User: The target is a putative alkylmercury lyase from Spirochaetota, with this sequence: MGTMNITFLYFNGCPNSEPTLENLKTALAELNFDADLSIIEVKDPQQAASLGFLGSPSILVEGRDLETGRPPAGSAFSCRIYEIEGRRTGRLPKDYIKARLQSLAQTLG

The starting minibinder is: DDEISVEIIIEFELKGLTKKKFEKAKARYANTGIEIYLDDNKVRFETEVIFDEDESPANIRKHVKKMIKIAYKIAAYFVKQVKNQ

Co-folded model of the target and the binder:
């Protein structure tokens, strides 16, 4: 119920980052979540390691990766490939983001 | 089936490349999103991105051209490191 800290991580040149960020913003607005959104460009692999960047784009909710629900294990300075409902995708759909945010908010609260 | 996978793999043999020189050259291009490997005397570049099925062909073509251009630049740098040292 308090302000949720959300971090959007990407690298410059990732074609899926902007569509995913727009989906995240839309998901947050539709859920009417009180969120503090930080948008961070990851500039090199050392920064990727320090931030737990699992590839571009990634979303952290209170330090937990949106997809796995857990703190990131490892890092990668590359385009991230997600598997959602048996399909590979480079971007996160809005409805998927909404469902994951709701699930994580329930678990964290 | 509905997604578009763009994968670029470039592999070439480069004799005389030490591990120390490889790691230095790799670090120089670490911020490109192109994965760089060395196996024996073979240098390998890899990158993959998934587009949605409705992504415009022009955007895909732009991305492919950009990645090939970067990969070519990296390869030229690796070759130079062996010839100069």
């Amino acid at each position: 119920m308090g302000t949720m800290n959300i971090t959007f991580l990407y690298f410059n040149g990732c074609p899926n980052s902007e569509p995913t960020l727009e989906n995240l913003k839309t998901a947050l607005a539709e859920l009417n979540f009180d969120a503090d959104l930080s948008i961070i460009e990851v500039k090199d692999p050392q920064q990727a390691a320090s931030l737990g960047f699992l590839g571009s784009p990634s979303i952290l909710v209170e330090g937990r990766d949106l997809e796995t629900g857990r703190p990131p294990a490892g890092s990668a300075f590359s385009c991230r490939i997600y598997e959602i409902e048996g399909r590979r995708t480079g971007r996160l759909p809005k409805d998927y983001i909404k469902a994951r945010l709701q699930s994580l908010a329930q678990t964290l609260g | 089936d509905d997604e578009i996978s763009v994968e670029i793999i470039i592999e070439f043999e480069l004799k005389g490349l030490t591990k120390k020189k490889f790691e230095k050259a790799k670090a120089r291009y670490a911020n490109t999103g192109i994965e760089i490997y060395l196996d024996d005397n073979k240098v390998r570049f890899e990158t993959e991105v998934i587009f949605d099925e409705d992504e415009s062909p022009a955007n895909i073509r732009k991305h492919v051209k950009k990645m090939i251009k970067i990969a070519y630049k990296i390869a030229a740098y690796f070759v130079k490191q062996v010839k100069n040292q």

Where do they meet?

Advisor: The binder's third strand lies against target P15, N16, C79 and I81, with salt bridges to target R87, R88 and R91 nearby. A binder loop reaches target P45 and F77, and the second helix touches target P15. All structures and binding outcomes here are computed, with no measured affinity behind them.

User: What does K66I do to the binder?

Advisor: K66, in the second helix, only grazes target G13. Predicted binding is greatly reduced, and the mutant has no reliable pose. A branched hydrophobic side chain may suit this spot poorly.

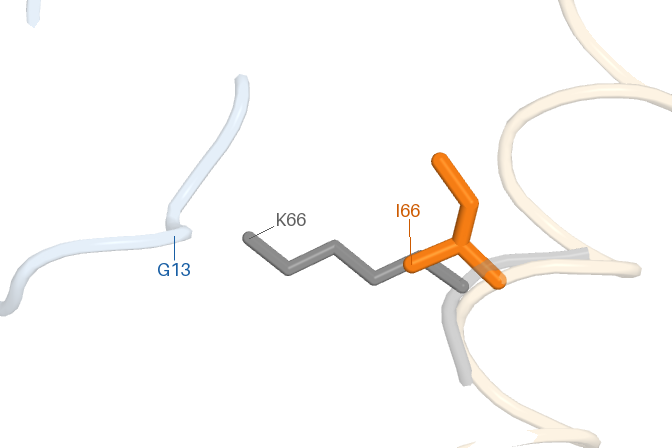
K66I overlaid on the earlier pose near target G13, with the old side chain gray, the new one orange and target residues blue. Each close-up shows one of several predicted models, with close polar atoms joined by dashes; some don't hold up in repeat predictions, and the text doesn't count them.

User: And K66H?

Advisor: It replaces the same lysine beside target G13. The predicted effect is again strongly negative, with no dependable pose. Both replacements lose lysine's reach and firm positive charge, which may matter more than its faint contact suggests.

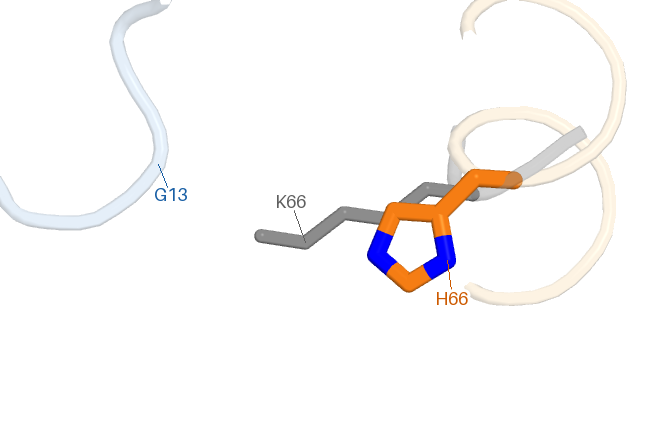
K66H overlaid on the earlier pose near target G13.

User: What about A30V with I50R?

Advisor: Loop residue A30 rests on target P45. Strand residue I50 makes a backbone hydrogen bond to target N16 and packs against target I81, R88 and T89. Predicted binding is reduced, and the pose is uncertain. Arginine near target R88 could be repelled, but neither substitution is tested alone.

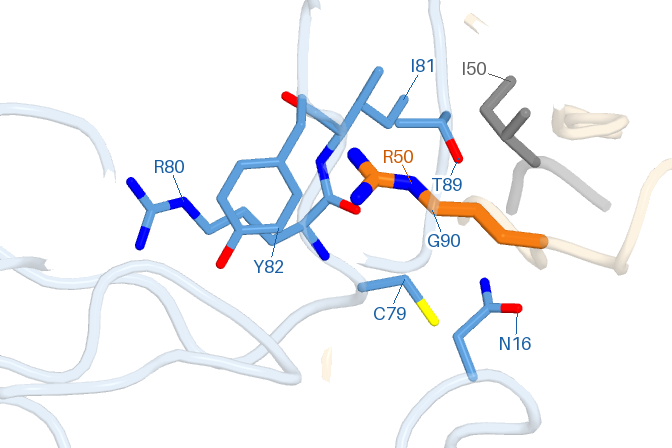
I50R overlaid on the earlier pose among target N16, I81, T89 and their neighbors.

User: What happens with D52W?

Advisor: D52, in the third strand, forms a salt bridge with target R91. The predicted effect is negative, and no convincing pose emerges. Tryptophan removes that charge pairing and adds bulk, either of which could be responsible.

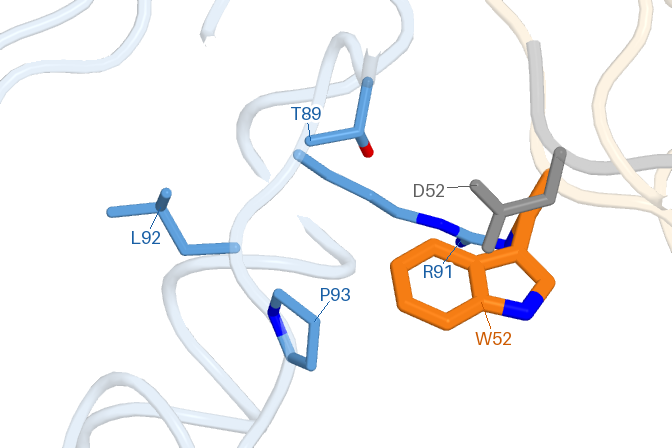
D52W with target T89, R91, L92 and P93.

User: How about H63Y with I74D?

Advisor: Both are in the second helix, where H63 touches target P15 and I74 has no steady contact. Predicted binding is greatly improved, making this mutant the running best.

The pose shifts. Y63 covers target G13 and P15, while D74 lies against target F77 and hydrogen-bonds to its backbone. Binder R28 gains hydrogen bonds to target S75, and binder Y29 meets target A76. Binder A30 leaves target P45, and binder D52 leaves target R91. An aspartate can accept a backbone hydrogen bond where isoleucine cannot, which may anchor the new pose, though the two substitutions cannot be credited separately.

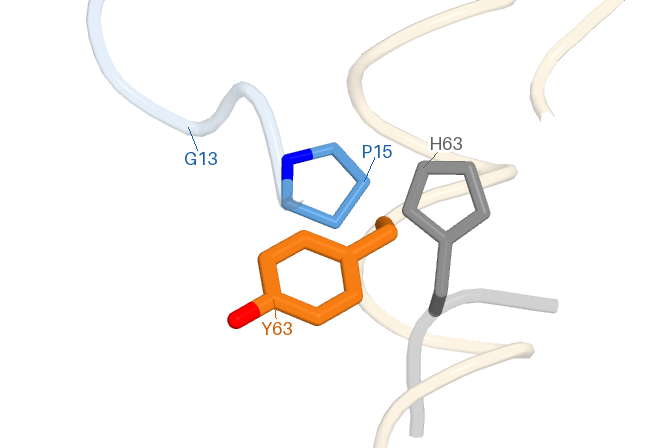
H63Y with target G13 and P15.

User: Building on that, what does E55A do?

Advisor: In this pose, loop residue E55 has no steady target contact. Predicted binding is unchanged. Alanine makes none either, so the position seems peripheral, and the running best stays.

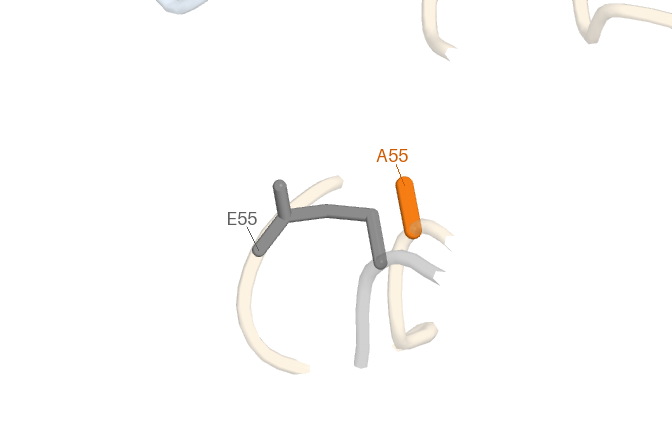
E55A, with no target residue close enough to draw.

User: And E3P with T32S?

Advisor: Both are loop positions. E3 brushes target R88 and T89, while T32 packs against target L54 and A76 and shares a backbone hydrogen bond with target I81. The pair leaves predicted binding about the same and is not kept. P3 grazes target R87, and S32 only skims target L54, A76 and S78, suggesting that the old contacts are dispensable.

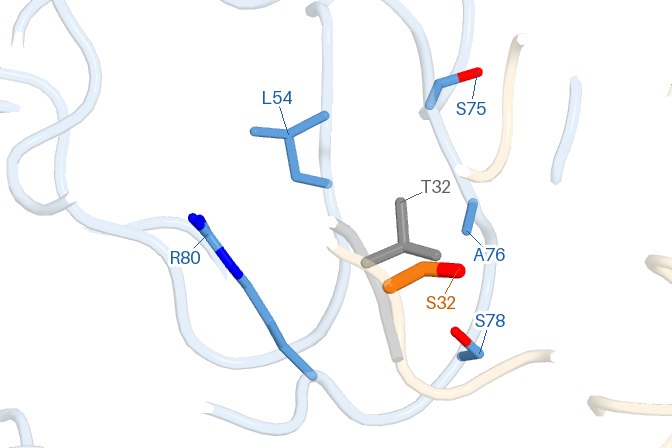
T32S with target L54, S75, A76, S78 and R80.

User: What about Y77T?

Advisor: Binder Y77, in the second helix, lies across P45, Q46 and A49 of a target helix. Here the predicted effect is negative. Threonine barely reaches target P45, so it is probably too small to cover the surface the ring did.

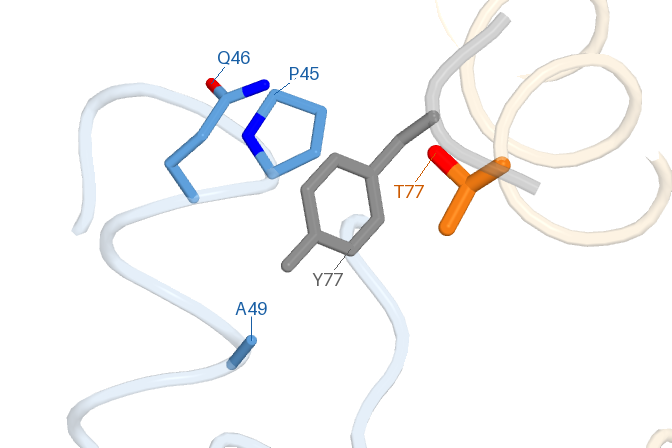
Y77T with target P45, Q46 and A49.

User: How do R28T and K73Y fare together?

Advisor: R28, in the first helix, hydrogen-bonds to target S75 through both backbone and side chain. K73, in the second, leans on target P45 and F77. Predicted binding is reduced. T28 keeps only the backbone bond, Y73 retains both neighbors, and binder Y63 loses target G13. Two long, positive side chains go at once, so the cause cannot be assigned to either.

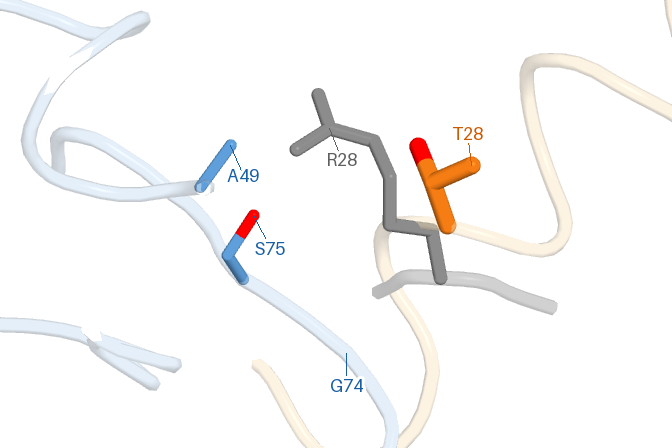
R28T with target A49, G74 and S75.

User: What does T32H do?

Advisor: It replaces the threonine that contacts target L54, A76 and I81. The predicted effect is neutral, so the running best stands. The pose shifts, with H32 making a backbone hydrogen bond to target S75 and binder N31 bonding to target F77's backbone. Binder R28 and Y29 lose target S75 and A76, so one set of contacts apparently substitutes for another.

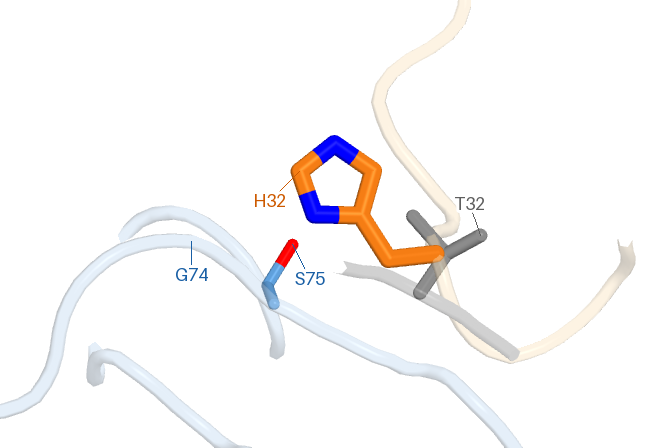
T32H with target G74 and S75, the old binder overlaid on the new pose.

User: And K73R alone?

Advisor: K73 sits against target P45 and F77. Predicted binding holds level, and lysine stays. Arginine instead hydrogen-bonds to the backbone of target K43 and touches target D44, seemingly an even trade between long, positive side chains.

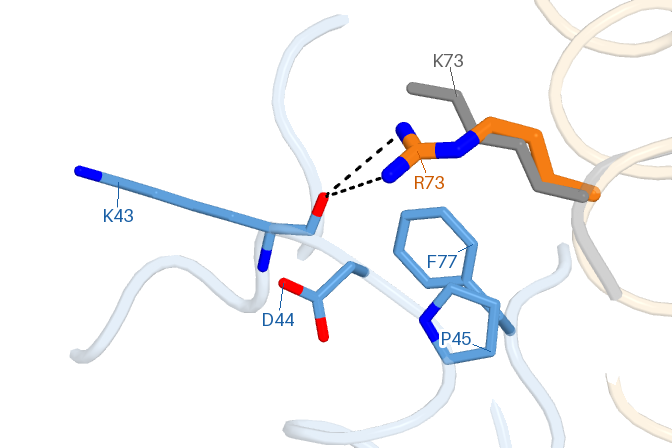
K73R with target K43, D44, P45 and F77.

User: What happens with M67N?

Advisor: M67, in the second helix, packs against target F11. Predicted binding is improved, and this mutant becomes the running best. N67 hydrogen-bonds to the backbone of target G13, and binder Y63 adds a contact with target C14. Glycine leaves its backbone accessible, so a short amide probably suits this loop better than methionine does.

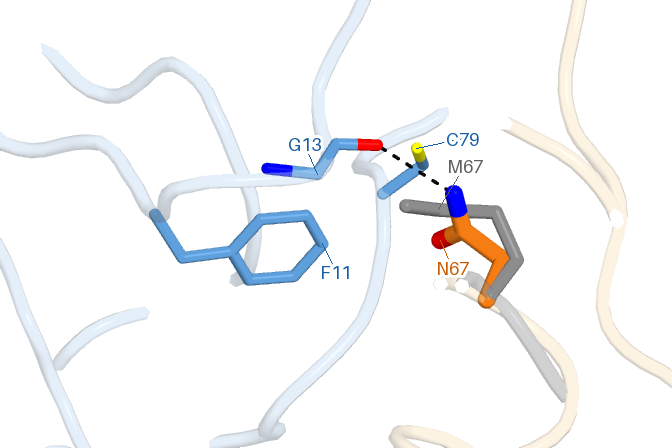
M67N with target F11, G13 and C79.

User: From there, what about F78K?

Advisor: Binder F78, in the second helix, has no steady target contact. The predicted effect is negative. Lysine gains a hydrogen bond to target S75's backbone, while binder R28 and Y29 lose target S75 and A76. T32H sheds those contacts at no net cost, so they may not explain this. The phenylalanine might instead support the binder's own fold.

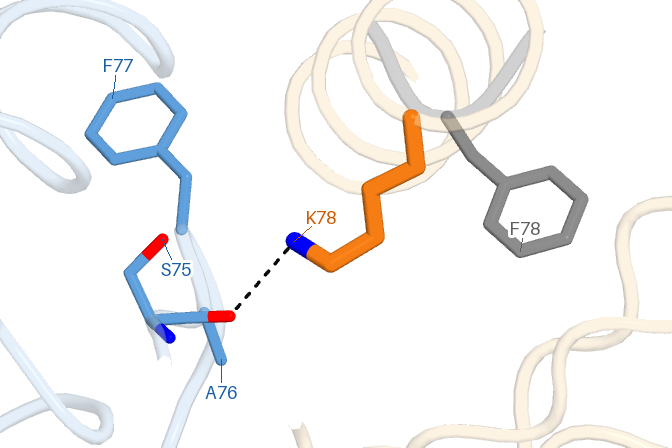
F78K with target S75, A76 and F77.

User: And V49T?

Advisor: V49, in the third strand, nestles against target P15 and C79. Predicted binding is reduced. Threonine keeps both contacts, though binder Y63 loses target C14. Since threonine has nearly valine's shape, the likely cost is placing a hydroxyl on a nonpolar patch.

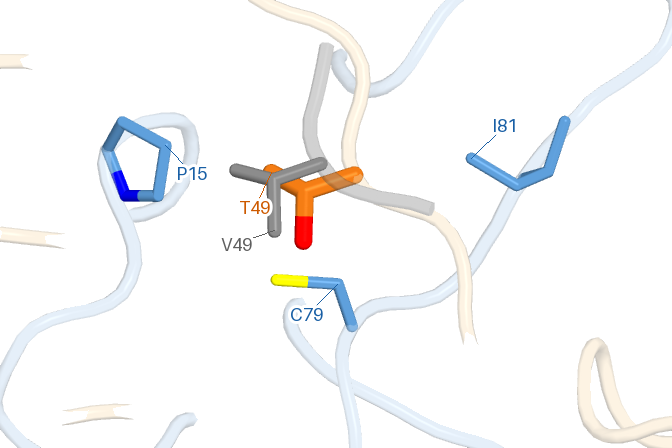
V49T with target P15, C79 and I81.

User: What does I70N do?

Advisor: I70, in the second helix, touches target F11 and F77. Predicted binding is essentially unchanged, and isoleucine is retained. Asparagine meets both rings and adds a hydrogen bond to target N12's backbone, perhaps offsetting the loss of hydrophobic character.

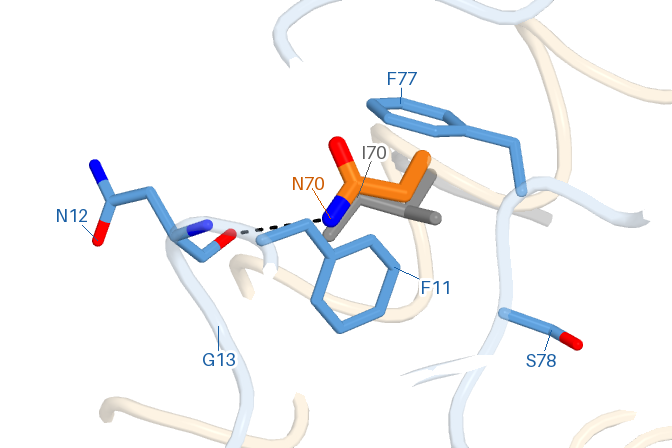
I70N with target F11, N12, G13, F77 and S78.

User: How about Y63L?

Advisor: Y63 spans target G13, C14 and P15. The predicted effect is neutral, leaving the running best in place. Leucine still covers target G13 and P15, so neither the aromatic ring nor the contact with target C14 appears essential.

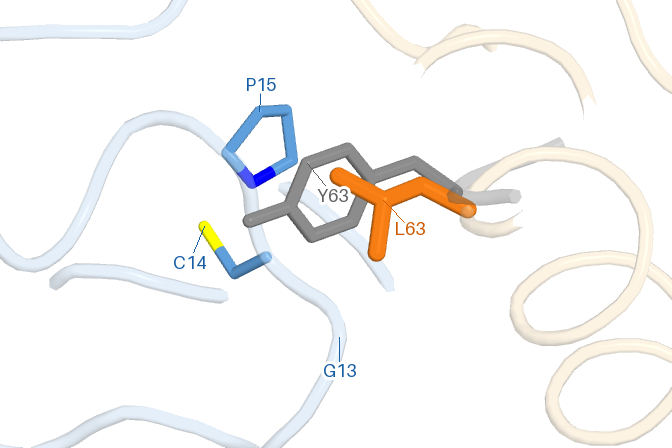
Y63L with target G13, C14 and P15.

User: And A30K?

Advisor: Loop residue A30 now just brushes target L54. Predicted binding is improved, and the mutant takes over as the running best. Lysine touches target L54 just as lightly, so the contacts do not explain the gain.

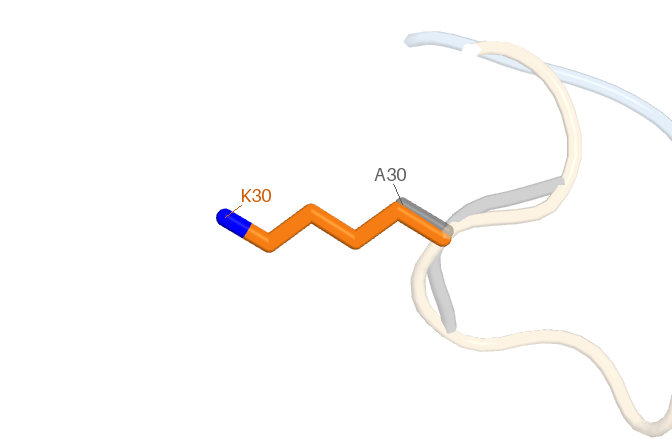
A30K, with no target residue close enough to draw.

User: What about N31L with I34Y?

Advisor: In the same loop, N31 touches target T68 and makes a backbone hydrogen bond to target R80, while I34 packs against target A76 and S78. Predicted binding is sharply reduced. L31 merely skims target S75 and A76, and Y34 keeps only target S78. Binder Y29 and T32 also lose target A76. The bulkier pair may unseat the loop, though the share of each is unknown.

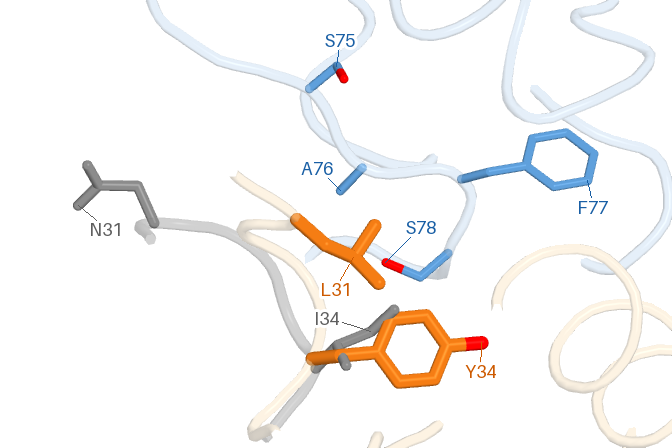
N31L and I34Y with target S75, A76, F77 and S78, the old binder overlaid on the new pose.

User: Which design is best overall?

Advisor: The one carrying A30K, H63Y, M67N and I74D, with a confidently modelled interface and greatly improved predicted binding over the start. Its sequence is: DDEISVEIIIEFELKGLTKKKFEKAKARYKNTGIEIYLDDNKVRFETEVIFDEDESPANIRKYVKKNIKIAYKDAAYFVKQVKNQ

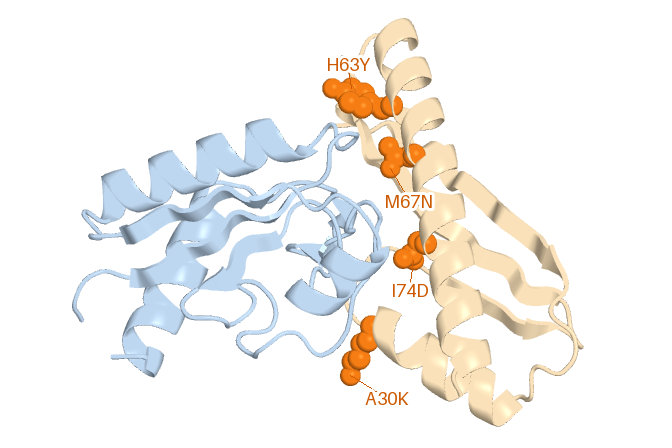
The final complex, with the target pale blue, the binder pale orange and side chains that differ from the start as orange spheres.

User: What does this target want from a binder?

Advisor: The predictions favor a second helix that pairs polar side chains with the target's loop backbones: binder N67 with target G13, and binder D74 with target F77, although D74 is only introduced alongside Y63. They also favor nonpolar cover, with tyrosine or leucine at binder 63 and valine at binder 49 over target P15, and a large ring at binder 77 across target P45, Q46 and A49. Binder I50 holds the strand against target N16 and I81.

Lysine is preferred at binder 66, which ends up hydrogen-bonded to target N12, and at binder 30 for unclear reasons. Binder positions 32, 55 and 70 tolerate the changes tried, and 73 accepts lysine or arginine.

The predictions argue against isoleucine or histidine at binder 66, threonine at 49 or 77, lysine at 78 and, in the starting pose, tryptophan at 52. They also disfavor the pairs A30V with I50R, R28T with K73Y, and especially N31L with I34Y.